Nanobody design against YchF

The target is the bacterial ribosome-binding ATPase YchF, possibly a single domain of it: MLGLISFLTAGEPEVRAWTIRRGTHAVDAAGAIHSDIRRGFIRAETVSYDHFREAGNMAKAKEKGWVRLEGKDYVVQDGDMLLFRFNV

The starting nanobody, numbered sequentially along its chain, is: QVQLQESGGGLVQPGGSLTLSCAASGYTFSSYVMGWFRQAPGKENEGVAAIFLDGSIITYADSVKGRFTISRDNAKDTVYLRMNSLKPEDTAIYYCASTNYFLTLGGDYDYWGQGTQVTVSS

A model of the two together, with the target as the first chain:
Amino acid sequence: MLGLISFLTAGEPEVRAWTIRRGTHAVDAAGAIHSDIRRGFIRAETVSYDHFREAGNMAKAKEKGWVRLEGKDYVVQDGDMLLFRFNV
Amino acid sequence: QVQLQESGGGLVQPGGSLTLSCAASGYTFSSYVMGWFRQAPGKENEGVAAIFLDGSIITYADSVKGRFTISRDNAKDTVYLRMNSLKPEDTAIYYCASTNYFLTLGGDYDYWGQGTQVTVSS
């Protein structure tokens, strides 16, 4: 077992996967994409993998009430779909 | 106050090329993700391309991949969309927009331009 998981970002129409260690906080997951996103981190709008697959996109997930607003210390779960809000 | 102003639209034949520009003012341009969106008659607004603050990360809609190129010049507070191999289906009003969300083609942008018409017709 390698201790690695993936989170997803939606750059519609494509979903991109990013590899992080299990136990990584959302702020550090943002840094895996770009240090500016970590530095300016405001929140991660988060949908579980299962809910995203069922909803089909972030807008539908939001209508269903499945989008969570997660802060810096949220521990990212394998397959999470994250949309980062930031300000630098 | 934030202003985004598109230019460069026009009438072009199928297979032709255009480059759109969007001049930004009233804020710190280099701190925002920039995107291009379009709305064809009778259709919903759709994201076309988006570019990260420093240009290092870019995304495109599948319908324009390989034909369109987004770029930005932070010294001139300007974002560009170079459109090649234009098709009638590309006919739309094109809008630039800016946001503090990581690279999305969803419609949740904070600031929007007024749009520039692109018409692809023989």

All structures and binding outcomes here are computational predictions, and none has been measured.

The first step combines Leu105→Tyr and Gly106→Glu in the binder's CDR3, and predicted affinity is higher. Tyr105 keeps the leucine's packing on target Glu12 and also reaches Met58. Glu106 puts a negative charge near that same Glu12, where glycine made no steady contact. Binder Phe37 and Thr59 also gain packing along target Glu12 to Glu14. Broader coverage may outweigh the repulsion, though neither edit can be credited alone. Both enter the reference, the best design so far, on which each step builds.

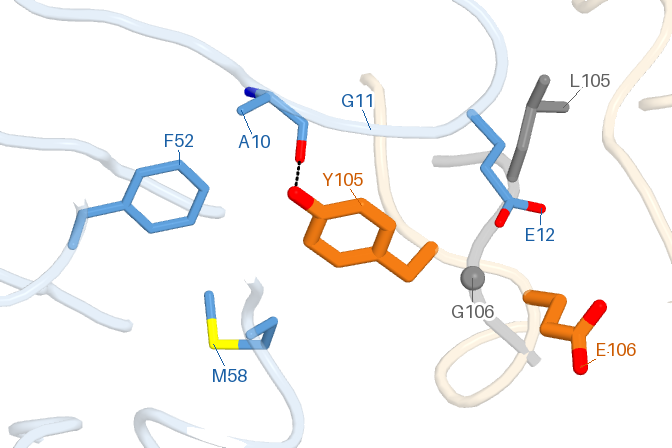
Leu105→Tyr and Gly106→Glu near target Glu12 and Met58, with old side chains gray, new ones orange and target residues blue. Each close-up shows one of several predicted models, with close polar atoms joined by dashes; the text counts only contacts that most of the models share.

Phe102→Tyr, also in CDR3, lowers predicted affinity. Either ring packs on target Thr9, Trp18, Ile33 and Ile37, with a backbone hydrogen bond to Phe84, although binder Tyr105 now loses contact with target Glu12. The added hydroxyl probably pays a price for entering a largely hydrophobic site without a hydrogen-bond partner. Phe102 stays.

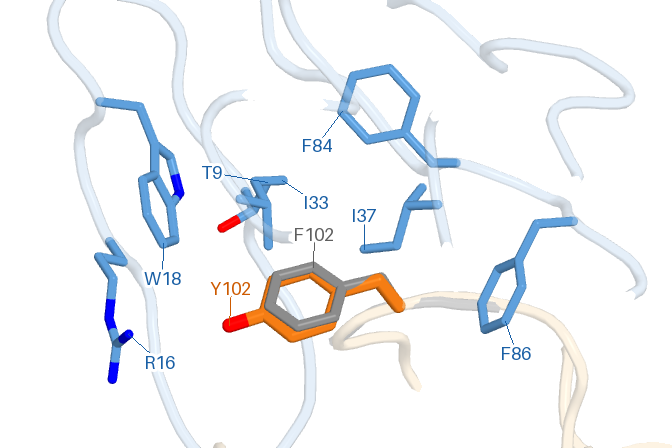
Phe102→Tyr among target Thr9, Trp18, Ile33 and Ile37.

With Ser31→Thr in CDR1 and Tyr101→Ser in CDR3, predicted affinity is lower. Thr31 trades a hydrogen bond to the backbone of target Val88 for packing on that residue. Tyr101 hydrogen-bonds to target Arg43 and Glu45 and lies against Glu45, Leu83 and Arg85, whereas serine only touches Arg85 and bonds to the Phe84 backbone. A new salt bridge from binder Asp108 to target Arg85 evidently does not compensate. Losing the ring is a plausible cause, but the edits are not separated, and both are dropped.

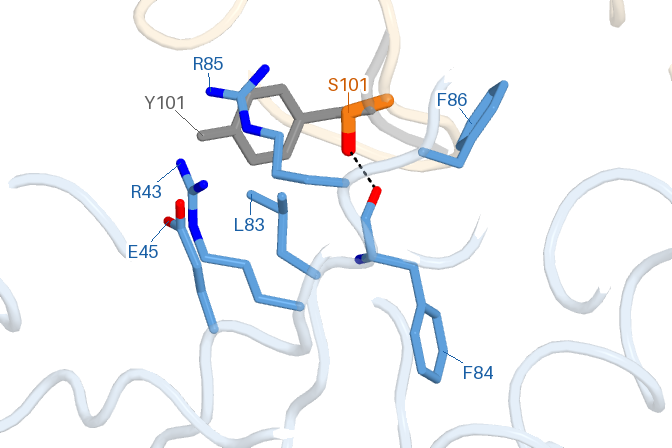
Tyr101→Ser beside target Arg43, Glu45, Leu83 and Arg85.

Leu103→Arg in CDR3 gives a much lower predicted affinity. Leucine packs on target Thr9, while arginine hydrogen-bonds to it and extends over Ala10 and Gly11. Despite these extra contacts, its positive charge sits near target Arg16, and repulsion is the likely problem. The reference keeps leucine.

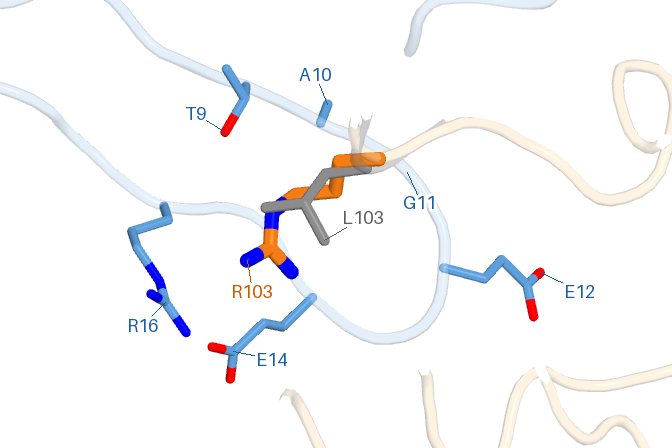
Leu103→Arg near target Thr9, Ala10, Gly11 and Arg16.

Next door, Thr104→Pro raises predicted affinity and is carried forward. The backbone hydrogen bond to target Glu12 survives and proline adds packing on Leu83, while binder Leu103 slips off target Thr9. Because proline restricts backbone rotation, it may also hold the loop in a shape suited to this surface.

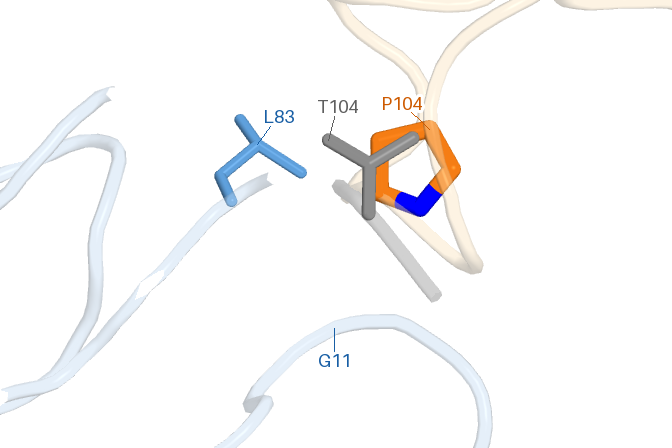
Thr104→Pro with target Gly11 and Leu83.

After Leu103→Met, predicted affinity is again higher. Both side chains only graze the target around Gly11 and Glu12, so direct contacts explain little. Elsewhere, binder Glu106 gains a backbone hydrogen bond to target Glu12, Asp108 moves away from the like charge of target Glu45, and Tyr105 leaves target Met58. Flexible, uncharged methionine may let the loop settle better. Met103 joins the reference.

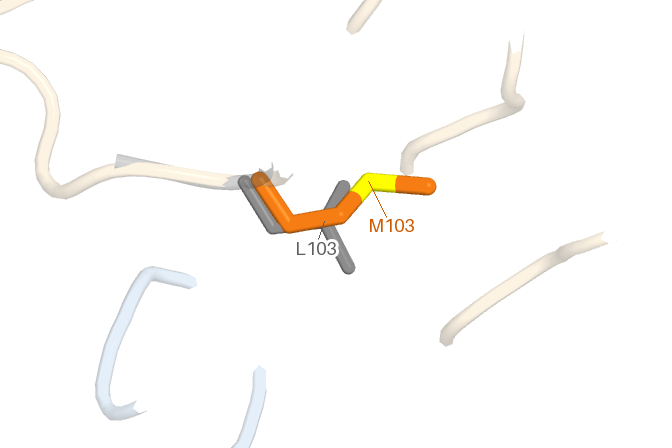
Leu103→Met, with no target residue close enough to be drawn.

Val33→Gly in CDR1 leaves predicted affinity about the same. Valine by now only brushes target Phe86, and glycine makes no steady contact, so this side chain appears to contribute little. The reference retains Val33.

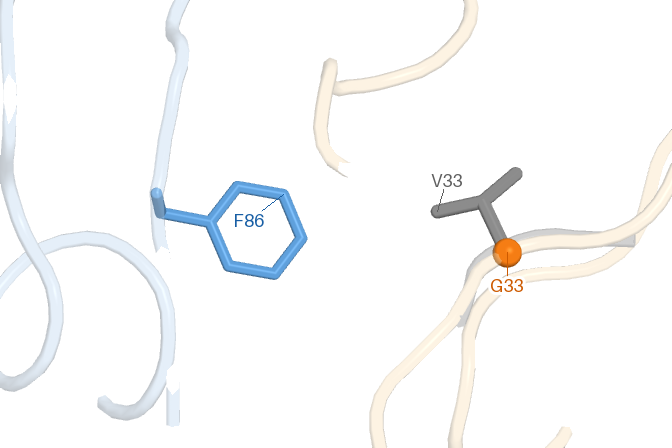
Val33→Gly near target Phe86.

For Pro104→Trp, predicted affinity is far lower. Tryptophan packs on target Ala10, Gly11 and Leu83 and hydrogen-bonds to the Ala10 backbone. However, the backbone bonds from binder positions 104 and 106 to target Glu12 both disappear. The bulky ring seems to win its contacts at the expense of the loop's fit, and the edit is discarded.

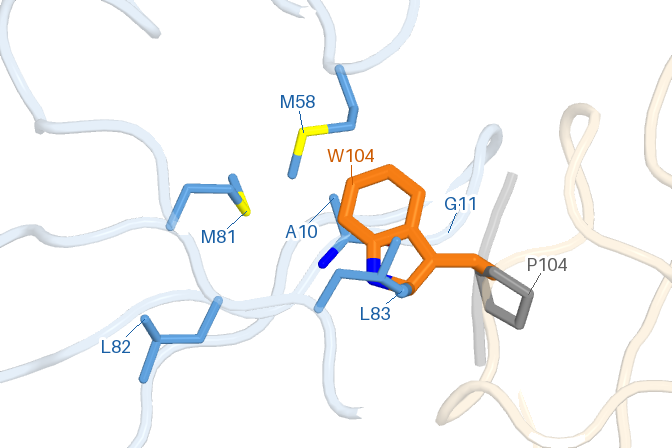
Pro104→Trp beside target Ala10, Gly11 and Leu83.

Pro104→His also lowers predicted affinity sharply. Histidine preserves this position's backbone bond to target Glu12, but the one from binder Glu106 is lost, and binder Asp108 returns near target Glu45. Along with the threonine and tryptophan results, this suggests that proline's compactness and rigidity matter more than any single contact. Pro104 stays.

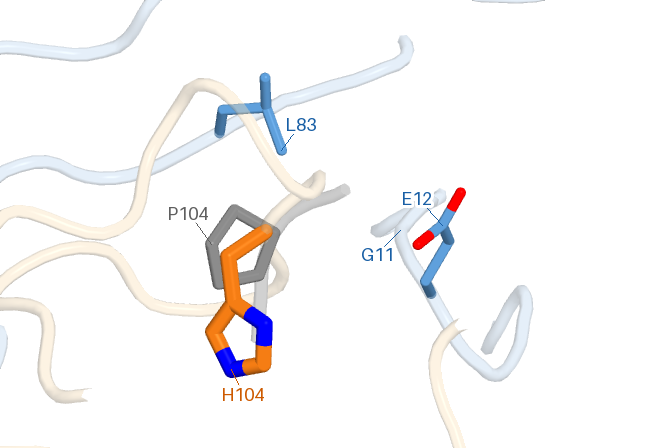
Pro104→His with target Gly11, Glu12 and Leu83.

Pairing Tyr101→Trp with Tyr109→Glu, both in CDR3, yields a much lower predicted affinity. Trp101 covers target Glu45, Leu83, Phe84 and Arg85 but lacks the tyrosine's hydrogen bonds to Arg43 and Glu45. Binder Tyr105 and Glu106 also lose interactions with target Glu12. Position 109 has no steady target contact in either form, yet could influence loop shape, so the loss cannot be assigned to one edit. Neither is kept.

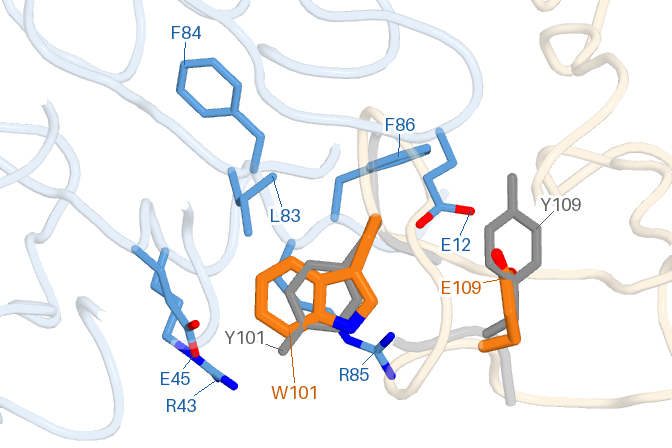
Tyr101→Trp and Tyr109→Glu, shown with target Glu12, Arg43, Glu45 and Arg85.

With Tyr101→Phe and Tyr105→Asn, predicted affinity is essentially unchanged. Phe101 packs on target Glu45, Leu83, Phe84 and Arg85 without the two hydrogen bonds. Asn105 exchanges packing across target Ala10 to Glu12 for a hydrogen bond to the Glu12 backbone. The hydroxyl at binder position 101 may be dispensable, or the two edits may offset each other. The reference stands.

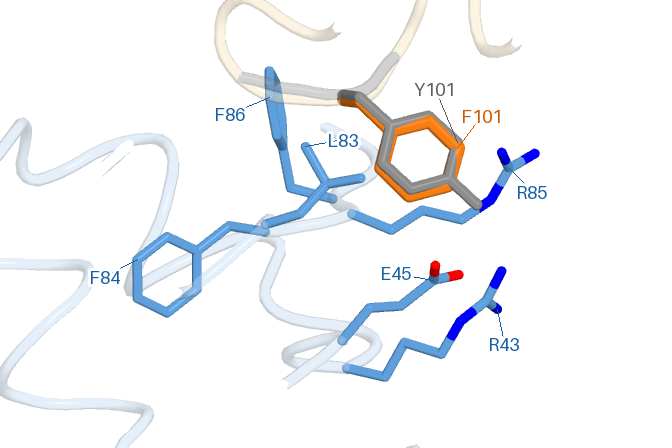
Tyr101→Phe against target Glu45, Leu83, Phe84 and Arg85.

Tyr101→Met on its own lowers predicted affinity. Methionine touches the same target residues as phenylalanine did and likewise forms no hydrogen bonds to Arg43 or Glu45. Binder Asn100 gains hydrogen bonds to target Arg85 and Phe86, while Tyr105 shifts from target Ala10 and Gly11 to Met58. A flat six-membered ring probably suits these strands better than a flexible chain, and Tyr101 remains.

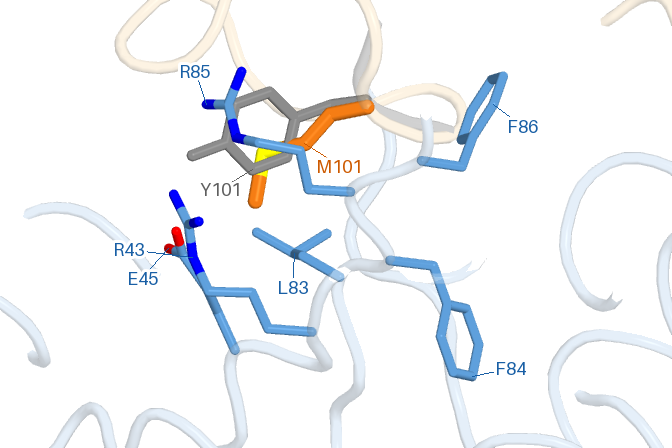
Tyr101→Met beside target Arg43, Glu45, Leu83 and Arg85.

Asn100→Gly and Tyr105→Met, both in CDR3, together give a higher predicted affinity. Gly100 gives up packing on target Arg85 but keeps the backbone hydrogen bond to Phe86. Met105 still rests on target Gly11 and Glu12, and touches Asn57 in place of Ala10. Binder Ser31 loses its bond to target Val88. The contacts do not clearly account for the gain or show which edit supplies it. Both pass into the reference.

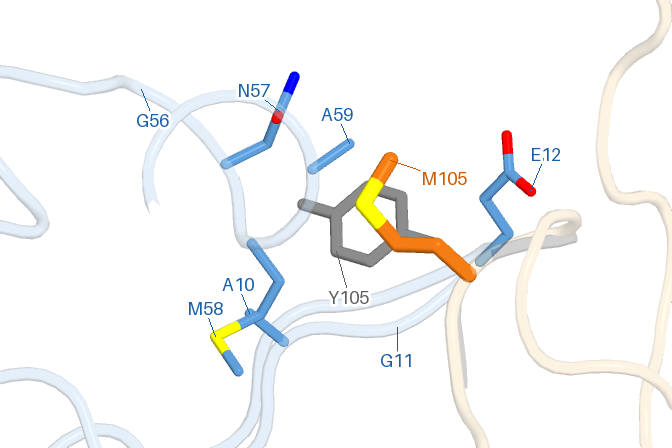
Tyr105→Met near target Gly11, Glu12 and Asn57.

Thr59→Ile in CDR2 with Met103→Tyr in CDR3 makes predicted affinity much lower. Ile59 packs on target Pro13 and Glu14 as threonine does, and Tyr103, like methionine, only skims Gly11 and Glu12. Such similar contacts leave the drop unexplained, and both edits are set aside.

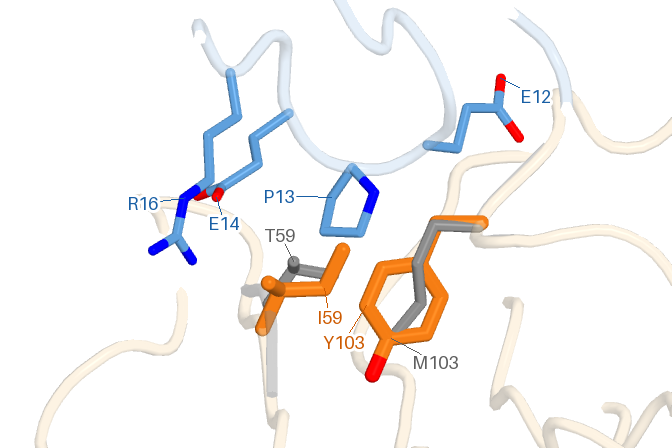
Met103→Tyr and Thr59→Ile near target Glu12, Pro13, Glu14 and Arg16.

When Thr59→Ile is combined with Tyr101→Ile, predicted affinity is far lower. The complex cannot be modelled reliably, so the new contacts are unknown. In the reference, Thr59 lies on target Pro13 and Glu14, and Tyr101 spans the strands bearing target Arg43, Glu45 and Leu83 to Arg85. Branched isoleucine may replace that ring poorly, but Ile59 appears in two much lower predictions and could also be responsible. Neither edit is adopted.

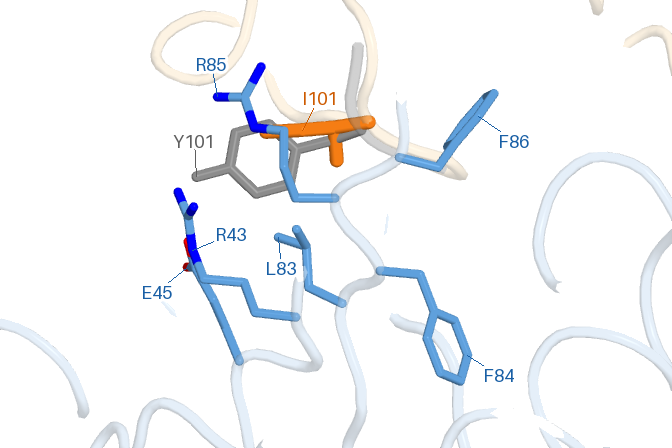
Tyr101→Ile with target Arg43, Glu45, Leu83 and Arg85.

Gly100→Tyr brings a large fall in predicted affinity. Tyrosine keeps the backbone bond to target Phe86, packs on Arg85, Phe86 and Asn87, and hydrogen-bonds to Asn87, while binder Met105 loses contact with target Glu12. A large side chain may strain the base of CDR3, though the contacts alone do not show this. Gly100 stays.

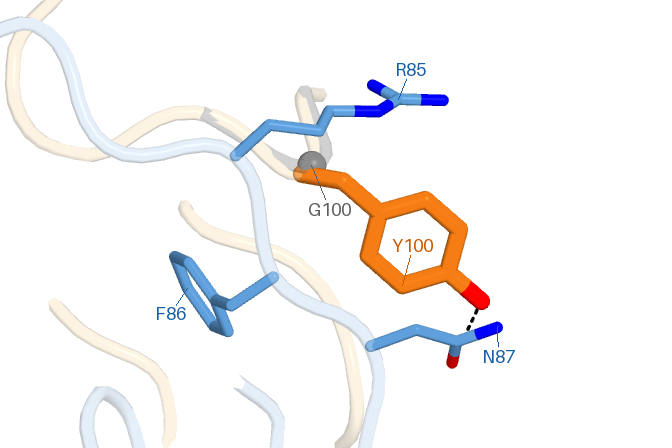
Gly100→Tyr beside target Arg85, Phe86 and Asn87.

The best design overall carries Asn100→Gly, Leu103→Met, Thr104→Pro, Leu105→Met (by way of tyrosine) and Gly106→Glu. Its interface is confidently modelled, and its predicted affinity is far higher than that of the starting nanobody. Its sequence is: QVQLQESGGGLVQPGGSLTLSCAASGYTFSSYVMGWFRQAPGKENEGVAAIFLDGSIITYADSVKGRFTISRDNAKDTVYLRMNSLKPEDTAIYYCASTGYFMPMEGDYDYWGQGTQVTVSS

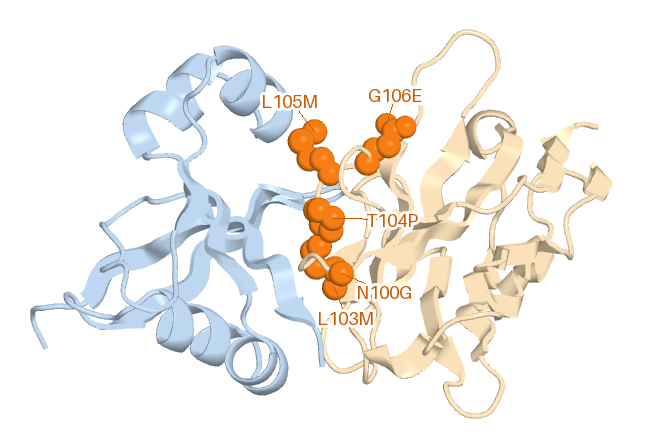
The whole final complex, with the target pale blue, the binder pale orange and side chains that differ from the start as orange spheres.

Against this target, the predictions favor a CDR3 that makes backbone hydrogen bonds to target Phe86, Phe84 and Glu12, through binder positions 100, 102, 104 and 106. They favor phenylalanine at 102 for the hydrophobic site around target Trp18, Ile33 and Ile37, and tyrosine, or possibly phenylalanine, at 101 across target Glu45, Leu83 and Arg85. Around these anchors, the preferred loop has a small residue at 100, flexible methionine at 103 and proline at 104, while 105 accepts varied side chains. Supporting contacts, never tested in isolation, include binder Phe52, Asp54 and Ile57 around target His34, Thr59 on target Pro13 and Glu14, and the salt bridge from Asp110 to target Arg85.

The predictions disfavor a hydroxyl on the ring at binder position 102, a positive charge at 103 near target Arg16, loss of the ring at 101, and aromatic side chains at 100 or 104. Several of the largest predicted losses come with added contacts at the edited residue, so preserving the fit of the whole loop appears to matter more than touching more of the target.